# Designing a minibinder for an actinomycete regulatory protein

The target is a regulatory protein from Actinomycetes, or possibly one domain of it: MDSPADLDTALAALTDPYDAVRLGAPEKVIDRLSGVFARHADALTRADGPDLDRVAEELERRGFTLFAAEAHAQAVRAHRDPRAARHSRTRAVALARRCQGARTPALSGLVLGELTARQRQIVTLAAAGLSNRQIAERLTLSIRTVGNHLYSAYARLGANDRGALPWLTEVPEAQPA

The starting design is a minibinder of 75 residues: SSEEYKLTKKLGDILDIKLYDLRVLVRSGASKEAIQKQADKIEKVFEVADKYISMEDGKRYIKSFRNEFKSLLSQ

Co-folded model of the target and the binder:
Amino acid sequence: MDSPADLDTALAALTDPYDAVRLGAPEKVIDRLSGVFARHADALTRADGPDLDRVAEELERRGFTLFAAEAHAQAVRAHRDPRAARHSRTRAVALARRCQGARTPALSGLVLGELTARQRQIVTLAAAGLSNRQIAERLTLSIRTVGNHLYSAYARLGANDRGALPWLTEVPEAQPA
Amino acid sequence: SSEEYKLTKKLGDILDIKLYDLRVLVRSGASKEAIQKQADKIEKVFEVADKYISMEDGKRYIKSFRNEFKSLLSQ
Repeated sequence: MDSPADLDTALAALTDPYDAVRLGAPEKVIDRLSGVFARHADALTRADGPDLDRVAEELERRGFTLFAAEAHAQAVRAHRDPRAARHSRTRAVALARRCQGARTPALSGLVLGELTARQRQIVTLAAAGLSNRQIAERLTLSIRTVGNHLYSAYARLGANDRGALPWLTEVPEAQPA
Repeated sequence: SSEEYKLTKKLGDILDIKLYDLRVLVRSGASKEAIQKQADKIEKVFEVADKYISMEDGKRYIKSFRNEFKSLLSQ
């Protein structure tokens, strides 16, 4: 029972409607949301930075600190004005720190430049043969953070050019440690 | 390049948000019923991962989430 349709159905069942907004996929769920959560989905669908910031402010007022941080982080990517993006980033970072360093997917872009450079470091070390644990130790990152960067890089490379995949895809599965 | 890398990333993204939500419930002293409801949702994600992730790197990545899950429930 491993058809693509079976997998797609299984994946759809794994998320509550607002989870899809938090994962950057608001369009399919907006009609299943209400209130500030529907407004969040709508602002994200329109890539409206100022509206995402207003949604984040309401979420914060209502005590949804993590969701507010995530909405501000999404606004950073939506703003056309660099000054507005910087303000949204400052707010998102401040709120995320109150959530004990939460690292949900929406928050992963708060330092895009560093993350890009970090992705290059991680891929280079993996190509040199370091395990995810060794990479994490050398770069002072969690194993999960290393994995997130590696799988994001592989997905991007695979979607754009299969011949550009790092040699890691030709290496057998990682052996048990 | 395989679609399994995309699937693994998607499952990891889902696990990231659900595990953080579980942590909030545990640390806030939520009811056993609320914690178990969230845990059941996380178990469903692991069931999909167990069924569809075959590559060892992917399995190891998912295992890191399973370890955090077990740690949160043991608190």

The site combines nonpolar surface with scattered charges. Helices 1 and 2 of the binder cover a hydrophobic patch formed by target L7, L11 and L14, and make salt bridges to nearby target D16, D19 and R22. Helix 1 also reaches the target loop leading to P105, while helix 3 starts out against target R144 and Y151. All structures and binding effects described here are computational predictions, which only experiments could confirm.

Candidate 1. With S64N in helix 3, the binder is predicted to bind about as tightly as the starting design. The serine only grazes target R144, and the asparagine finds no lasting partner. The binder shifts, moving its Y5 and T8 from target Y151 to W167 without an apparent net benefit. The edit is not kept.

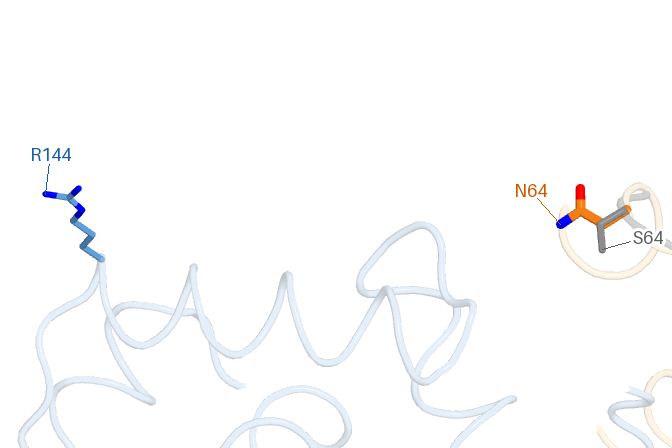
Binder edit S64N near target R144, with the old side chain in gray, the new one in orange and the target in blue. In every panel, a dashed line is a polar contact in that particular model; the text counts only contacts that most of the models share.

Candidate 2. K18F and D21W, both in helix 1, give a design predicted to bind far more weakly. Binder K18 forms a salt bridge with target D19 and a hydrogen bond to the backbone of target L14. Binder D21 pairs with target R22, although it also lies near the like charge of target D19. The aromatic replacements cannot preserve these salt bridges and may be too bulky, but the candidate has no reliable placement on the target, and neither edit can be blamed alone. Both are discarded.

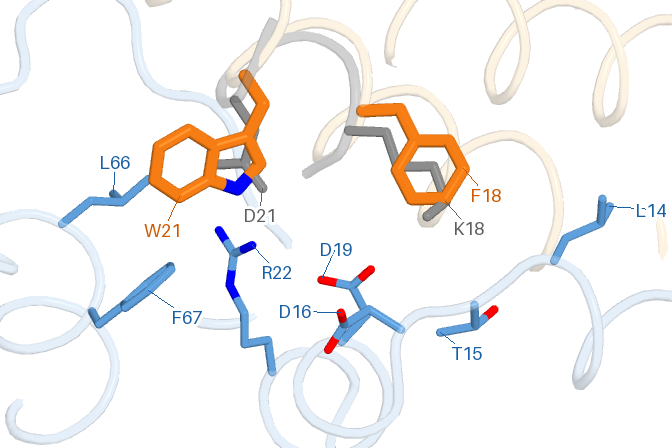
Binder edits K18F and D21W, with target residues including L14, D19 and R22.

Candidate 3. V45W and V48M enlarge two side chains of helix 2, and the result is predicted to bind far more weakly. Both valines rest against target L14. They probably occupy a snug space that cannot take this much extra volume, although the modelled complex is too uncertain to show a particular clash. The starting design remains the best design so far.

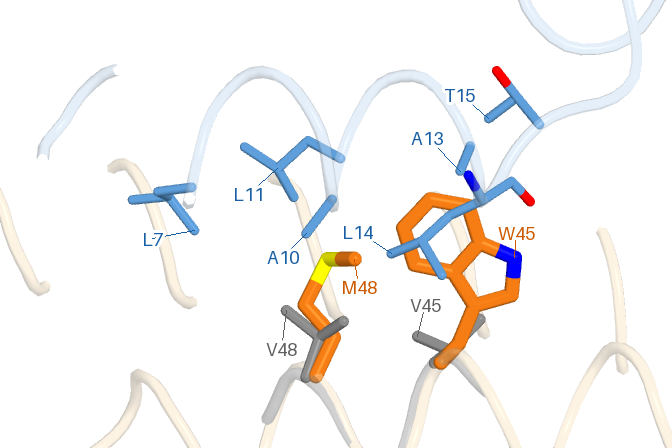
Binder edits V45W and V48M laid onto the earlier design's pose, near target L7, L11 and L14.

Candidate 4. Combining R27S in helix 1 with S64N in helix 3 yields a binder predicted to bind more tightly. Binder R27 gives up a hydrogen bond to target Q100, its replacement makes no stable contact, and binder N64 merely brushes target D161. The binder also shifts, taking its Y5 and T8 off target Y151. Since S64N alone makes little difference, R27S is the likely cause, at least alongside N64, though the contacts do not explain the gain. Both edits are carried forward.

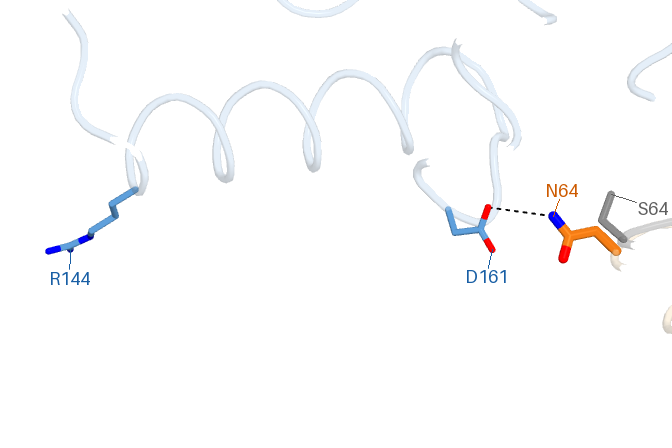
Binder edit S64N, with target R144 and D161.

Candidate 5. D16W and Y20I in helix 1 produce a candidate predicted to bind more weakly than the best design so far. The tryptophan forms a hydrogen bond to the backbone of target R103 and lies against T104 and P105. However, where the tyrosine spans target L66, C99, G101 and A102, the isoleucine reaches only T104. The binder moves, and its I14 leaves target L14 and T15. These losses may outweigh what the tryptophan adds, and the pair is dropped.

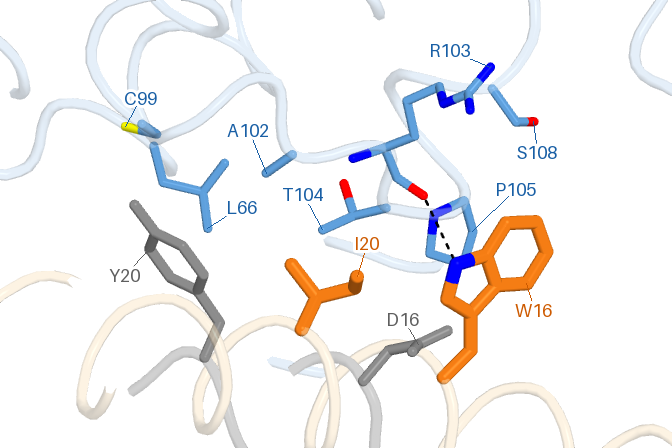
Binder edits D16W and Y20I, with target residues including L66, C99, R103, T104 and P105.

Candidate 6. With K18L in helix 1 and Y61L in helix 3, the design is predicted to bind far more weakly. No dependable bound arrangement emerges. Binder Y61 has no persistent target contact in the best design so far, whereas K18 holds target D19 and the L14 backbone. Both candidates that remove this lysine fare badly, which suggests that it matters, although neither isolates it. The edits are set aside.

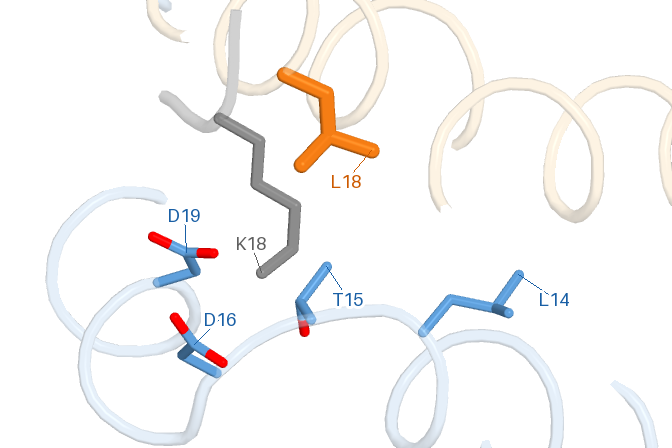
Binder edit K18L, with target L14, T15, D16 and D19.

Candidate 7. D57P in helix 3 leaves predicted binding about the same. The aspartate has no regular partner at this stage, while the proline meets target W167. Elsewhere, binder Y20 trades target L66 and C99 for T104, and binder D16 gains target P105. The gains and losses may balance, and the aspartate stays.

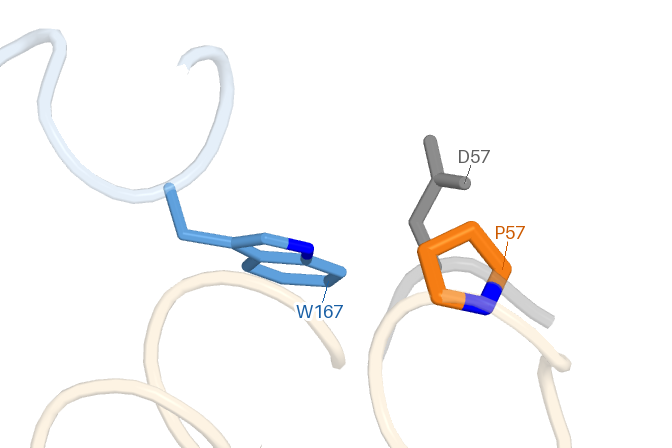
Binder edit D57P, with target W167.

Candidate 8. The helix 2 edits V48I and Y52L give a binder predicted to bind more weakly. Isoleucine retains the valine's contact with target L14. Leucine, however, cannot make the tyrosine's hydrogen bond to the backbone of target M1, and it scarcely reaches target L7. Despite some new contacts elsewhere, binder I14 loses target L14 and binder I17 loses target T104 and P105. The pair seems to disturb how helix 1 sits, and it is not kept.

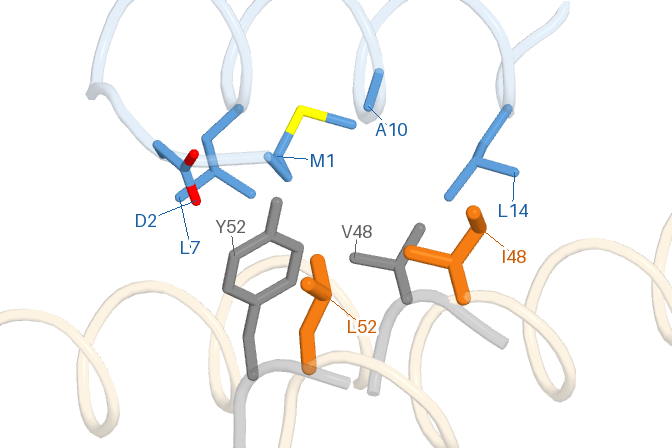
Binder edits V48I and Y52L, with target residues including M1, L7 and L14.

Candidate 9. After Y5M, near the start of helix 1, predicted binding is essentially unchanged. Neither side chain engages the target consistently in this pose, so there is probably little to gain or lose. The tyrosine is retained.

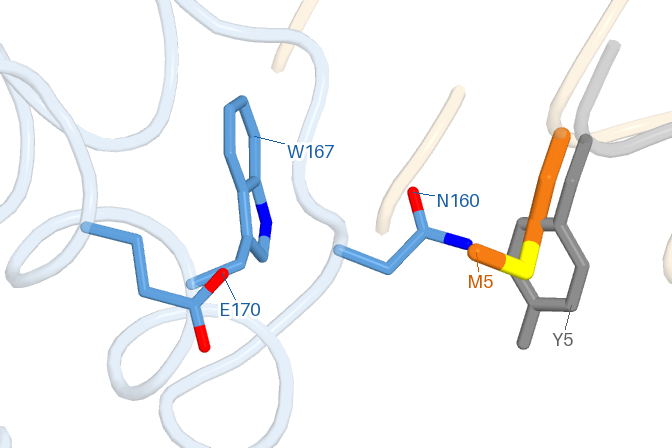
Binder edit Y5M, with target N160, W167 and E170.

Candidate 10. S28E adds a negative charge to helix 1, and the design is predicted to bind more tightly. Neither serine nor glutamate makes a lasting target contact, so direct interactions do not account for the result. The binder does settle differently: its R23 meets target Q100, and its Y20 moves from target L66 and C99 to R103 and T104. The benefit may be indirect, arising from this new fit against the loop. The edit is carried forward.

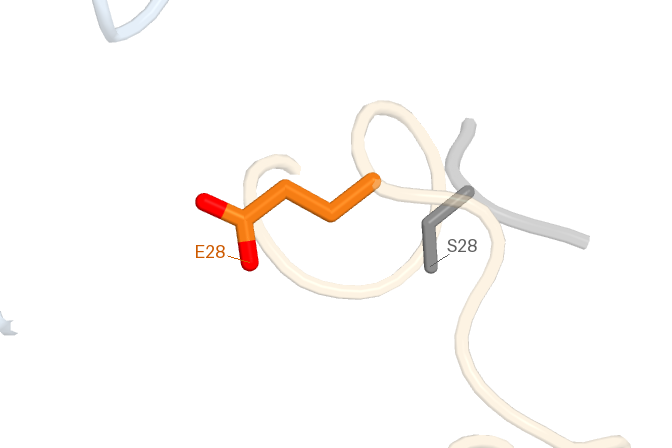
Binder edit S28E, with no target residue near enough to be drawn.

Candidate 11. With D16R, a charge reversal in helix 1, the binder is predicted to bind far more tightly. The aspartate touches only target P105. The arginine keeps that contact, reaches target L168, and forms hydrogen bonds to target S108 and the R103 backbone. Its long chain and hydrogen-donating tip seem well suited to this mixed surface. Binder Y5 also gains contacts with target P166 and W167. The tryptophan in candidate 5 reaches the same R103 backbone, but its effect cannot be separated from that of Y20I. D16R joins the best design so far.

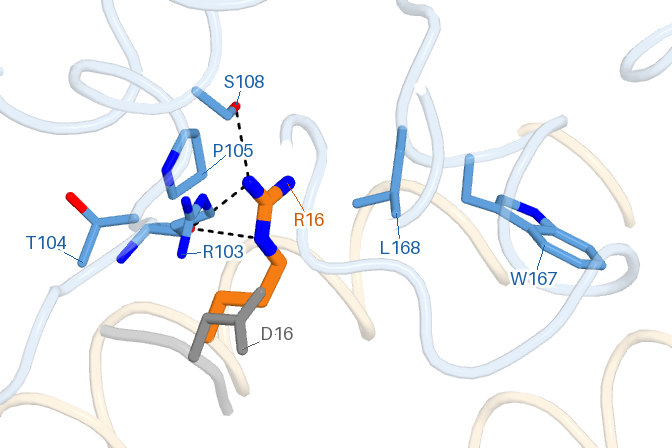
Binder edit D16R, with target residues including R103, P105, S108 and L168.

Candidate 12. Y52V in helix 2 makes no appreciable difference to predicted binding. The valine touches target M1 in place of the tyrosine's contact with L7, and binder K51 loses its salt bridge to target D2. The aromatic ring thus appears dispensable here, a caution against blaming candidate 8 on tyrosine loss alone. The edit is not adopted.

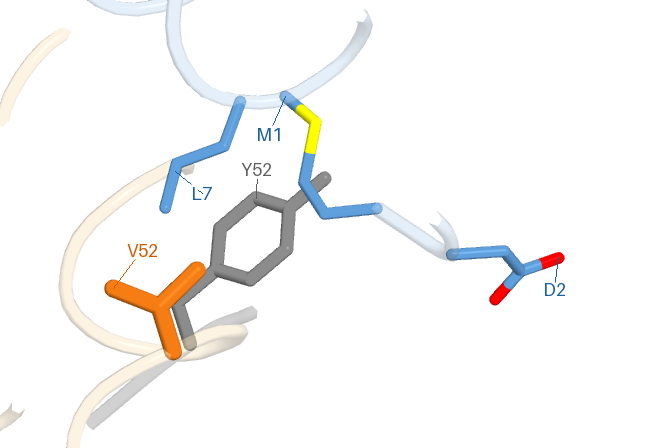
Binder edit Y52V, with target M1, D2 and L7.

Candidate 13. The design carrying K41R in helix 2 is predicted to bind about as tightly as the best design so far. The lysine forms a salt bridge with target D16, while the arginine, despite its equal charge, holds no steady partner. That bridge probably contributes little, as is common when water competes for charged groups. The lysine stays.

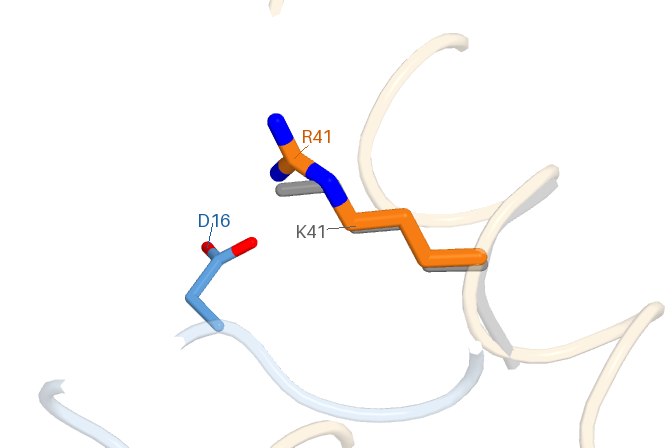
Binder edit K41R, with target D16.

Candidate 14. T8W in helix 1 and K41L in helix 2 make a candidate that is predicted to bind far more weakly. The threonine lies against target W167, but the tryptophan meets V171 instead. The leucine gives up the bridge to target D16 and only skims target L14. As the binder shifts, its Y5 loses its hydrogen bonds to target P166 and W167. Candidate 13 tolerates losing the bridge, so suspicion falls on the tryptophan's bulk, though removing the charge at binder position 41 may also matter. Neither edit is kept.

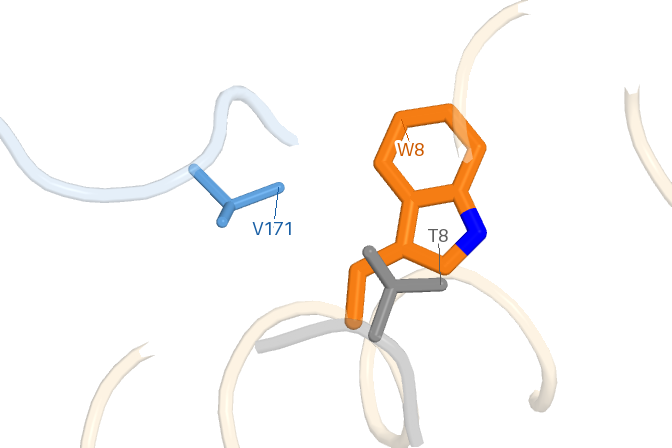
Binder edit T8W near target V171, with the old binder laid onto the new pose.

Candidate 15. Predicted binding holds level with N64K in helix 3. The lysine turns a marginal contact with target D161 into a salt bridge, while binder K9 loses target E170 and binder Y5 loses a backbone hydrogen bond to target W167. An added charge pair need not improve the interface as a whole, and the asparagine remains.

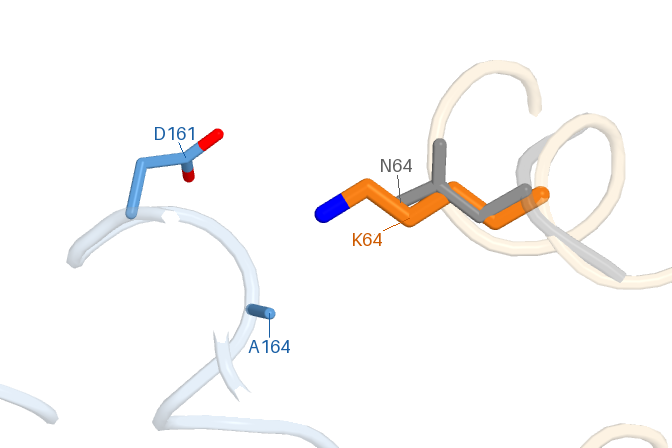
Binder edit N64K, with target D161 and A164.

Candidate 16. K9R in helix 1 leaves predicted binding much as it is. The lysine lies against target W167 and E170. The arginine keeps the W167 contact and adds hydrogen bonds to the target backbone at P166, W167 and T169. Binder Y5 loses some of its hold on the same segment, so one side chain may simply be taking over from another. The edit is not carried forward.

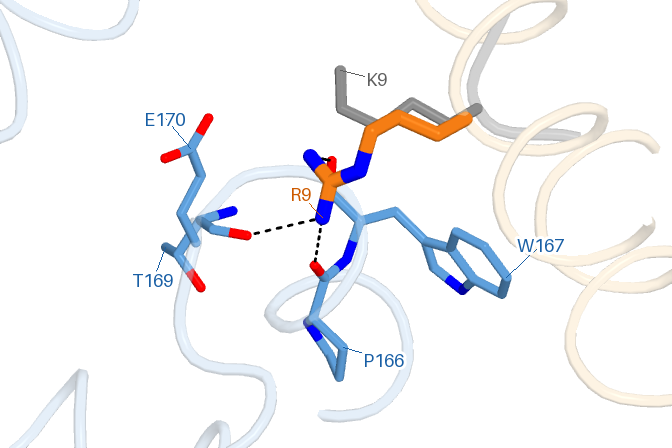
Binder edit K9R, with target P166, W167, T169 and E170.

Candidate 17. With Y5F in helix 1, the binder is predicted to bind about equally well. Removing the hydroxyl costs the hydrogen bond to the backbone of target P166, but the ring still covers target P166 and W167 and now also meets P172 and E173. Binder N64 gains a hydrogen bond to target D161. These additions may offset the loss, and the tyrosine is kept.

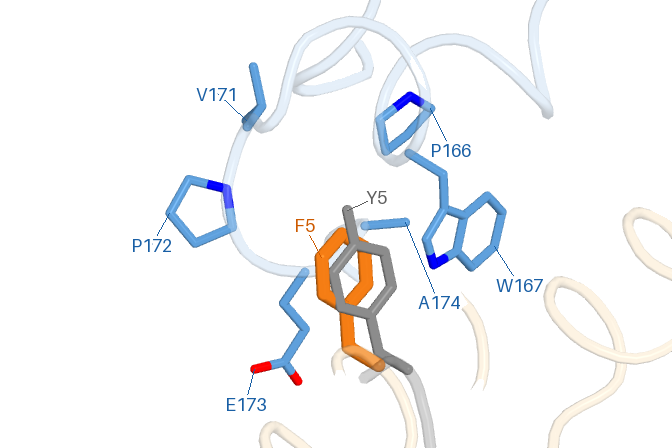
Binder edit Y5F, with target residues including P166, W167, P172 and E173.

Candidate 18. L11F in binder helix 1 has little effect on predicted binding. The leucine contacts target L11, and the phenylalanine extends to target L14 as well, but binder L7 loses its own contact with target L11. The larger ring appears to redistribute the packing without improving it, so the leucine stays.

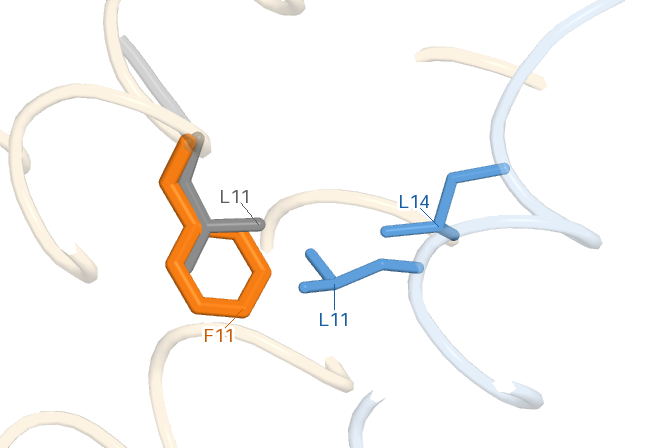
Binder edit L11F, with target L11 and L14.

The best design overall is candidate 11, which carries D16R, R27S, S28E and S64N. It is predicted to bind far more tightly than the starting design, and its interface is modelled with confidence.

Its sequence is: SSEEYKLTKKLGDILRIKLYDLRVLVSEGASKEAIQKQADKIEKVFEVADKYISMEDGKRYIKNFRNEFKSLLSQ

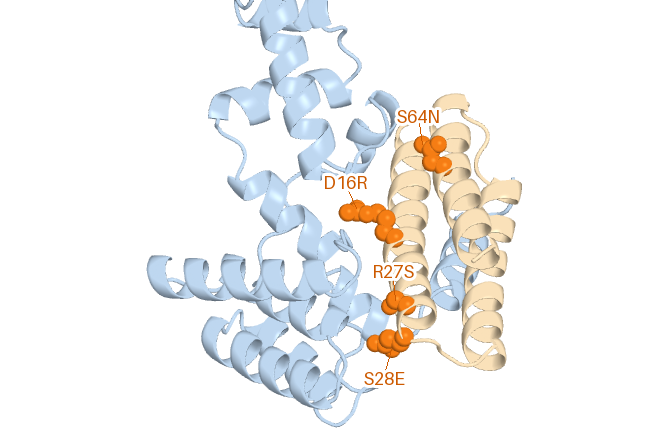
The final complex, with the target in pale blue, the binder in pale orange and the side chains that differ from the start as orange spheres.

Against this target, the predictions favor a binder whose first helix carries most of the interface. The clearest preference is for arginine at binder position 16, where it can lie along target P105 and L168 while donating hydrogen bonds to S108 and the R103 backbone. Paired edits suggest keeping binder K18 and D21 opposite target D19 and R22, and binder Y20 against the loop around target A102. Serine at binder position 27 and glutamate at 28 are also favored, apparently through indirect effects.

On the nonpolar surfaces, the predictions favor compact side chains: binder V45 and V48 against target L14, and binder T8 against target W167. Binder positions 5, 9, 11, 41, 52, 57 and 64 tolerate the single edits tried, but extra contacts there bring no clear predicted gain. The changes to avoid, each seen only in paired edits, are replacing the charges at binder positions 18 and 21 with hydrophobic groups, giving up the ring at 20, and adding bulk at 8, 45 and 48.